The target is an Asp23/Gls24 family protein from Bacillota. Its binding site combines an exposed strand edge with a neighbouring helix and the loop leading into it.

Target sequence: MEYYVVEKKNNLGEQYIELSVFQSITTHEMSKIEGVDFDGGKGAVNVEINDHNQVVIDLNICIDYGLNVGKVVNQIQSEIINTIDRYIGFRNVKVNINVNKIKF

Starting minibinder: SNANSANGTASLHDDGNGVQFTIRFAQDMTEEEVEEALVELLEELIEQVEEELEEGEDRRRNRRVLRRLRAMHEYTLRNLEEARRER

Here is the predicted structure of the unmutated complex.
């Protein structure tokens, strides 16, 4: 089980966050967006910590034809980051998106 | 060119329900940069399918794919132009 460690405010110690929490937030936010689906089951959402101590979320998705891909990609990224900020109080997150299919 | 803006690799496949390829968009890409990268990829894919049609390979499937790619290319160009005006 891999954890991201956040120092709690006011010297209250450390908060340990399972990386699976970031997967759960990502899955939930994606379910709200029309015309976008994961490409691949559990393997569609990959979470890791990079060399700069950032949480990196890599998504594999497919997008319905007709959507503005630039707007949709930015929407997915911002909604996930905003939800993580709301729940955890942390914004040092990268959300990278692989588009693997356009559905007609 | 594509390595710095899109960090993607093109790989074309048509399963009848959609056109599969792979393109990666990093967190720091703007809407305009995403659309620019997608336009460039679509132009590459269109050229590939046009060559396959000239060779006579799988003509019905390739004509369907080409029509879909061209429609998406036109739509994506309009999205790119809109993004540039909003900047």
């Amino acid at each position: 089980m891999e954890y991201y460690v956040v120092e709690k405010k006011n010297n209250l110690g450390e908060q340990y966050i399972e990386l699976s929490v970031f997967q759960s937030i990502t899955t939930h936010e994606m379910s709200k967006i029309e015309g976008v689906d994961f490409d691949g089951g559990k393997g569609a959402v990959n979470v890791e910590i990079n060399d700069h101590n950032q949480v990196v979320i890599d998504l594999n998705i497919c997008i319905d034809y007709g959507l503005n891909v630039g707007k949709v990609v930015n929407q997915i990224q911002s909604e996930i980051i905003n939800t993580i900020d709301r729940y955890i109080g942390f914004r040092n997150v990268k959300v990278n998106i692989n588009v693997n299919k356009i559905k007609f | 060119s594509n390595a710095n803006s899109a960090n993607g690799t093109a790989s074309l496949h048509d399963d009848g329900n959609g056109v599969q390829f792979t393109i990666r968009f990093a967190q720091d890409m703007t809407e305009e940069e995403v659309e620019e990268a997608l336009v460039e990829l679509l132009e590459e894919l269109i050229e590939q399918v046009e060559e396959e049609l000239e060779e006579g390979e799988d003509r019905r499937r390739n004509r369907r794919v080409l029509r879909r790619l061209r429609a998406m290319h036109e739509y994506t160009l309009r999205n790119l132009e809109e993004a540039r005006r909003e900047r």

The binder pairs its backbone with the target's strand, while its helices reach toward the target's Y65 to N74. All structures and binding effects here come from computer prediction, and none has been measured. Each step mutates the binder and is compared with the reference, the best design so far.

## Step 1: Strand and helix edges

N to Y at position 17, V to Y at 19, A to Q at 26 and E to S at 31 are expected to leave binding about the same. The first three positions keep their backbone hydrogen bonds to the target. Serine 31 gives up the salt bridge to target K71, but binder E82 forms one, perhaps compensating.

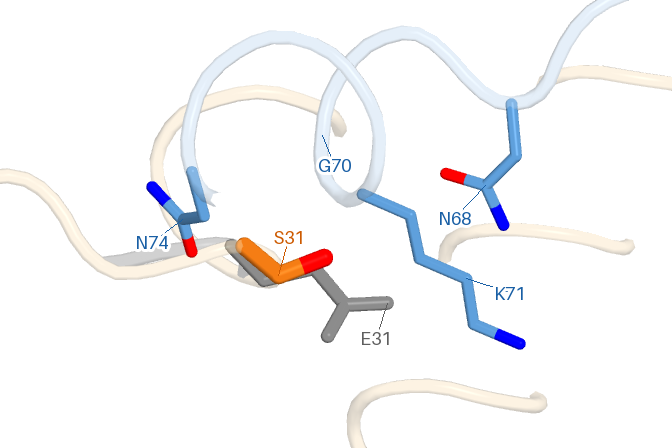
E to S at position 31 beside target G70, K71 and N74, with the old side chain gray, the new one orange and target residues blue. Only one of the repeated predictions is pictured each time, with dashes for its possible hydrogen bonds; the text counts only contacts that most of the models share.

## Step 2: Positions 21, 26 and 71

F to L at position 21, A to G at 26 and A to I at 71 are expected to hurt. Leucine still meets target I102, but glycine loses the backbone hydrogen bond to target Q77, possibly by loosening the loop. Binder D15 also loses its salt bridge to target K101. We keep the reference.

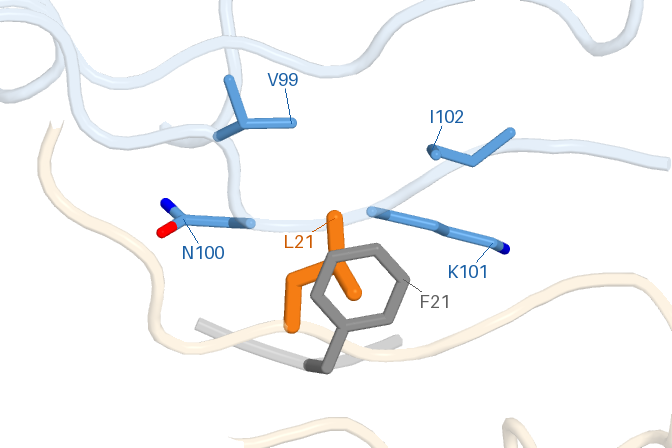
F to L at position 21, with target V99 to I102.

## Step 3: A different ring

Y to H at position 75 is expected to help. Tyrosine hydrogen-bonds to the backbone of target G66, whereas the smaller histidine reaches that of L67 too. Binder A71 also gains a backbone hydrogen bond to target Y65, suggesting a closer fit against this loop. This becomes the reference.

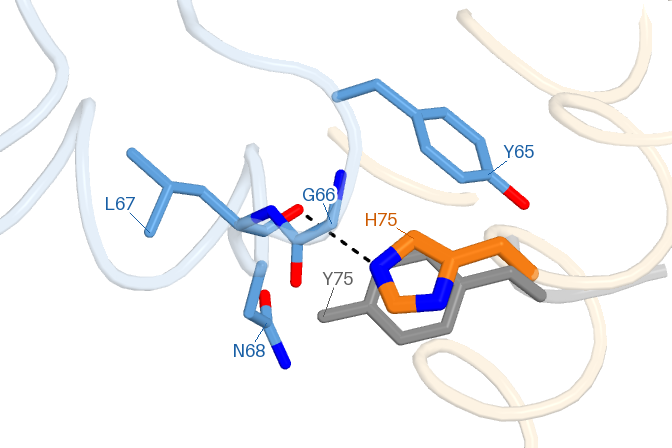
Y to H at position 75, with target Y65 to N68.

## Step 4: Around the hairpin

We try D to G at position 15, Q to N at 20, F to M at 21 and L to K at 38, which are expected to hurt badly. The binder can no longer be placed reliably. Plausible causes include removing the acid that pairs with target K101 and putting a charge against hydrophobic target V69. The mutations are dropped.

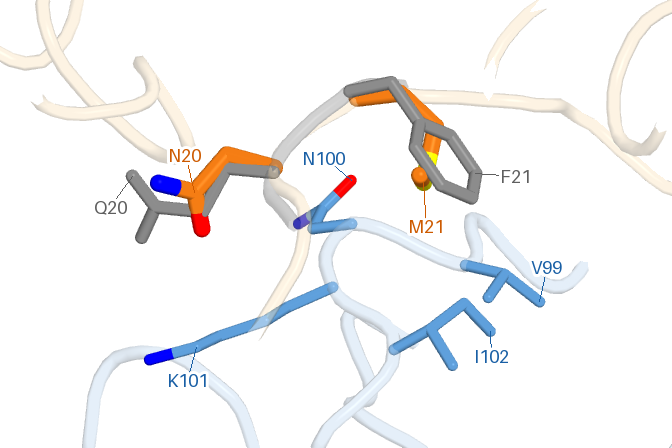
F to M at position 21 and Q to N at 20, with target V99 to I102.

## Step 5: Nonpolar side chains

I to L at position 23, E to M at 35 and E to L at 86 are expected to hurt considerably. Leucine 23 preserves strand pairing, but methionine cannot accept the hydrogen bonds that glutamate made with the backbone of target V69 and G70. Target K71 also loses its salt bridges to binder positions 31 and 86. The reference stands.

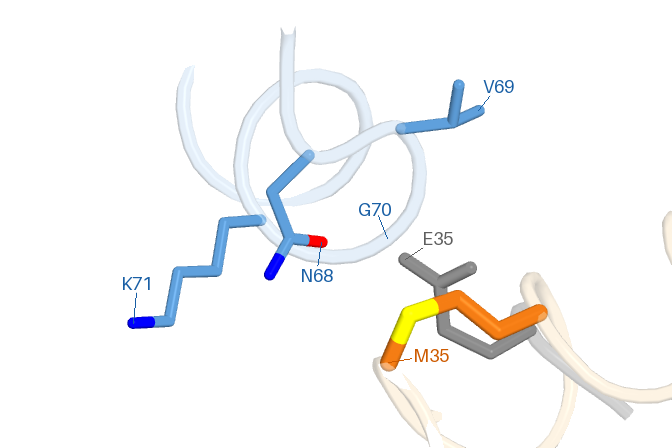
E to M at position 35, with target N68 to K71.

## Step 6: Shifting charge

R to Q at position 24, F to R at 25, and E to K at both 31 and 35 are expected to hurt severely. No dependable complex emerges. Phenylalanine had rested on target V69, V73 and V99, an unwelcoming patch for arginine, and the new lysines may repel target K71. We discard them all.

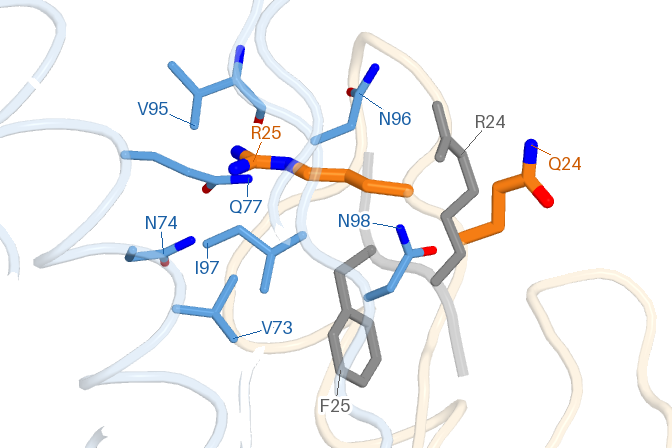
F to R at position 25 and R to Q at 24, laid onto the earlier design's pose, with target V73, N74, Q77 and V95 to N98.

## Step 7: Strand and second helix

T to Q at position 22, I to Y at 23, R to E at 68 and N to V at 79 are expected to hurt greatly. Glutamine loses threonine's hydrogen bond to target N100, and binder N17 and V19 let go of target F104. Bulkier strand residues may disturb the pairing, though none is tested alone. Nothing carries forward.

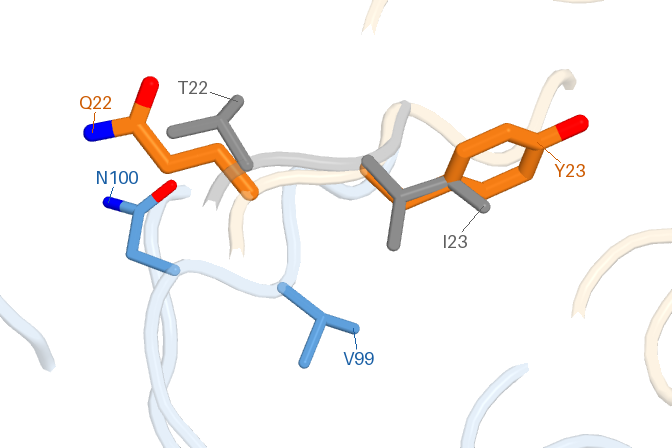
I to Y at position 23 and T to Q at 22, with target V99 and N100.

## Step 8: Positions 20, 35 and 71

Q to L at position 20, E to S at 35 and A to E at 71 are expected to hurt substantially. Leucine still lies against target K101, but serine seems too short to replace glutamate's hydrogen bonds to the target backbone. Position 71 drifts from target Y65, and the reference stays.

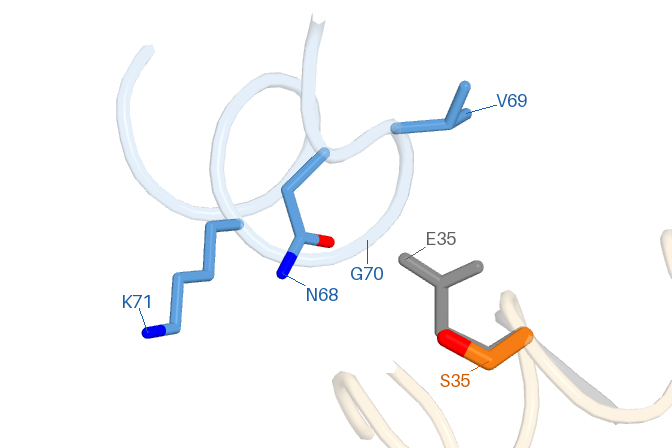
E to S at position 35, with target N68 to K71.

## Step 9: Three charged residues

Q to E at position 20, Q to K at 27 and H to R at 75 are expected to hurt sharply. Glutamine 27 had hydrogen-bonded to target V95 and N96; lysine only leans on the like-charged target K94. Arginine shifts to target Y65, and the binder's backbone hydrogen bonds to target N74 vanish. We leave these behind.

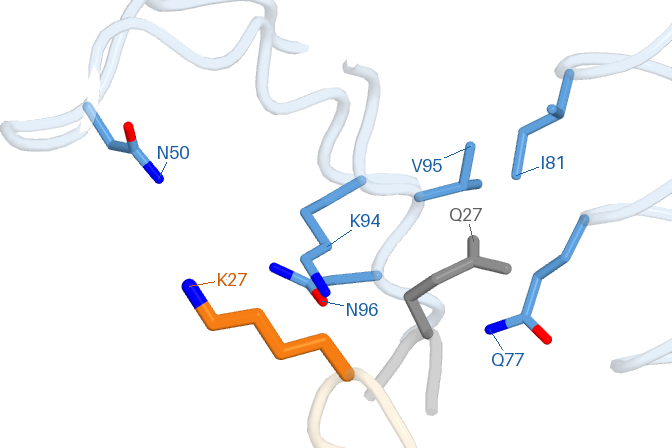
Q to K at position 27, with target N50, Q77, I81 and K94 to N96.

## Step 10: Loop and helices

Q to E at position 27, L to M at 38, R to Y at 68 and M to R at 72 are also expected to hurt heavily. Tyrosine gains contacts, but arginine 72 abandons methionine's nonpolar fit against target Y65, I102 and F104. Position 27 again loses its hydrogen bonds, suggesting that glutamine's amide matters. The reference is unchanged.

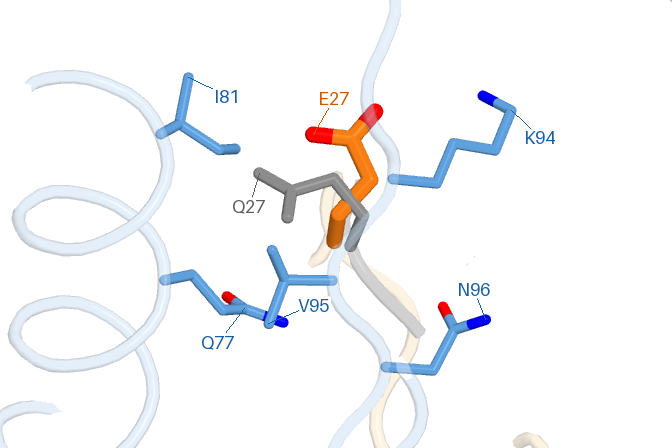
Q to E at position 27, with target Q77, I81 and K94 to N96.

## Step 11: Charge reversals

Q to Y at position 20, R to E at 24, E to K at 35 and A to I at 71 are expected to hurt markedly. The prediction finds no trustworthy binding arrangement. Like charges may contribute, since glutamate replaces the partner of target D58 and lysine lands near target K71. None is kept.

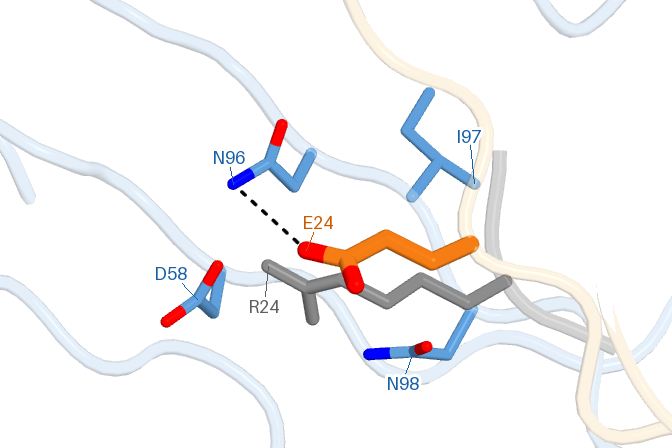
R to E at position 24, with target D58 and N96 to N98.

## Step 12: Along the interface

N to D at position 17, R to N at 24, A to P at 26 and V to I at 34 are expected to help. Aspartate adds a salt bridge to target K101, and the larger isoleucine reaches target V73. Asparagine trades the salt bridge with target D58 for a hydrogen bond to N98. Proline keeps its bond to target Q77 and may stiffen the loop, where binder D28 now pairs with target K94. The credit is shared, and all four enter the reference.

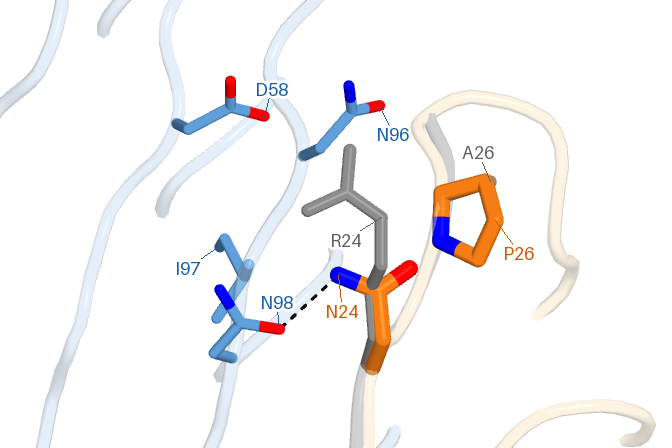
R to N at position 24 and A to P at 26, with target D58 and N96 to N98.

## Step 13: Revisiting positions 24 to 34

N to R at position 24, F to Y at 25, P to D at 26 and I to V at 34 are expected to hurt. Arginine regains target D58 and tyrosine keeps phenylalanine's contacts. However, aspartate loses the hydrogen bond to target Q77 and valine no longer reaches target V73, which may outweigh that gain. We retain the reference.

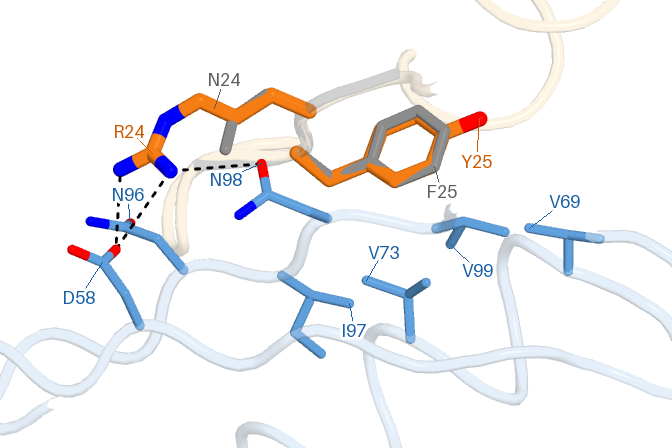
F to Y at position 25 and N to R at 24, with target D58, V69, V73 and N96 to V99.

## Step 14: Polar substitutions

T to S at position 22, V to T at 65 and H to Q at 75 are expected to help. Serine hydrogen-bonds to target N98 as well as N100, although binder N24 releases N98. Threonine 65 has no lasting target contact, and glutamine only grazes the loop that histidine bonded to. The contacts do not really explain the gain, but this is our new reference.

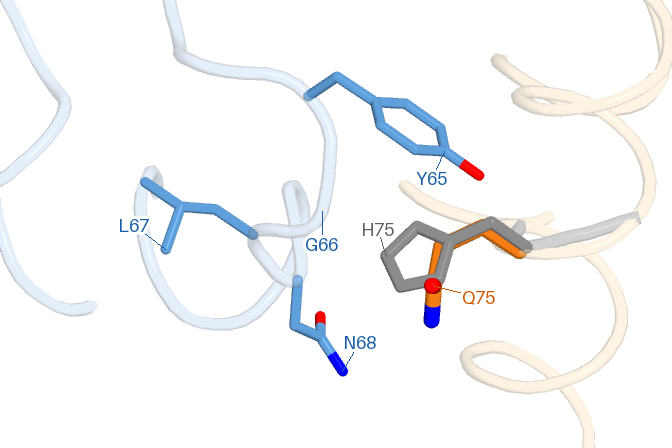
H to Q at position 75, with target Y65 to N68.

## Step 15: Position 35 alone

E to R at position 35 is expected to hurt badly. Arginine bonds to target N68 instead of the G70 backbone, and binder S22 loses its hydrogen bonds. Backbone NH groups at the start of a helix suit an acidic acceptor, which may explain why every replacement here accompanies a large setback. Glutamate stays.

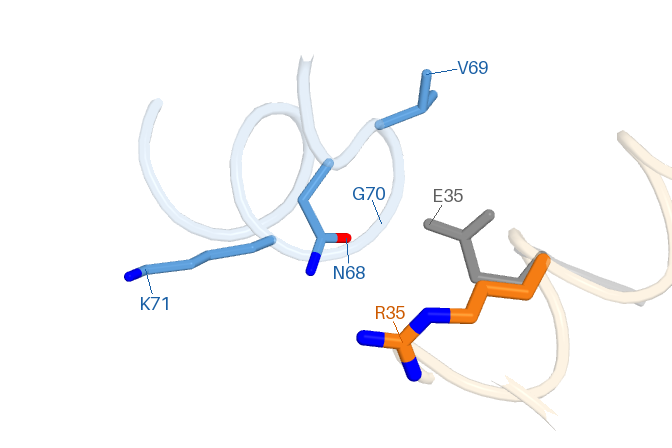
E to R at position 35, with target N68 to K71.

## Step 16: Position 86 alone

E to M at position 86 is expected to make little difference. The salt bridge to target K71 disappears with nothing replacing it, so it appears dispensable. The reference remains.

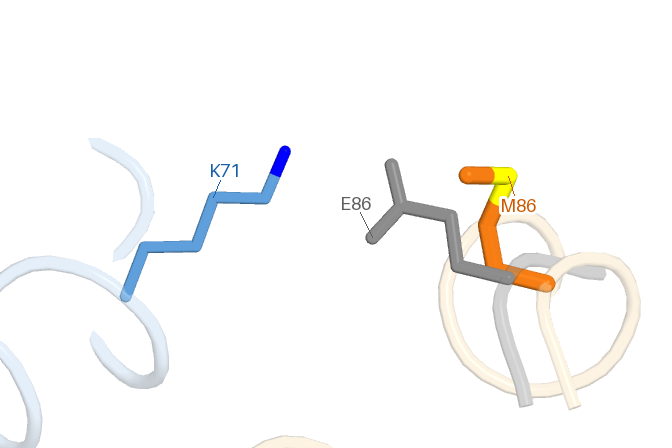
E to M at position 86, with target K71.

## What this target wants

The best design combines steps 3, 12 and 14. It has a confidently modelled interface and is predicted to bind far better than the start.

Final sequence: SNANSANGTASLHDDGDGVQFSINFPQDMTEEEIEEALVELLEELIEQVEEELEEGEDRRRNRRTLRRLRAMHEQTLRNLEEARRER

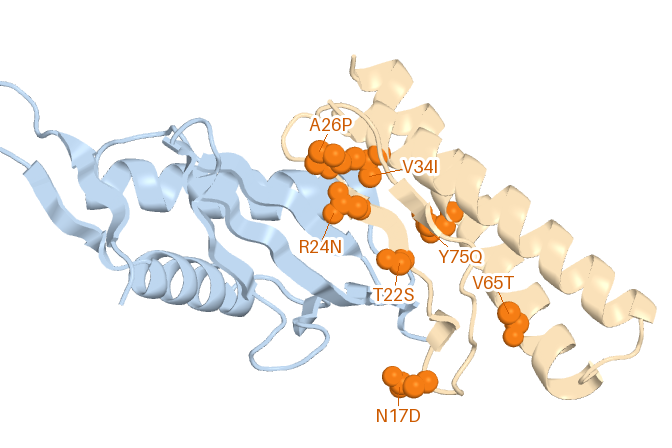
The final complex, with the target pale blue, the binder pale orange and side chains that differ from the start as orange spheres.

The predictions favor continuous backbone pairing from binder positions 17 to 25 along target I97 to F104, with a small hydroxyl side chain at 22. They favor hydrophobic binder residues F25, I34 and L38 over target V69, V73 and V99, and M72 against target Y65, I102 and F104. Acids at binder positions 15, 17 and 28 complement target K101 and K94, while P26 and Q27 suit the connecting loop. At binder position 75, histidine or glutamine features in better designs than tyrosine.

The clearest preference is for glutamate at binder position 35, facing the start of the target's helix. Avoid replacing it and, on the less certain evidence of combined mutations, avoid losing Q27 or putting charges on the hydrophobic patches. The salt bridge from binder position 86, by contrast, looks optional.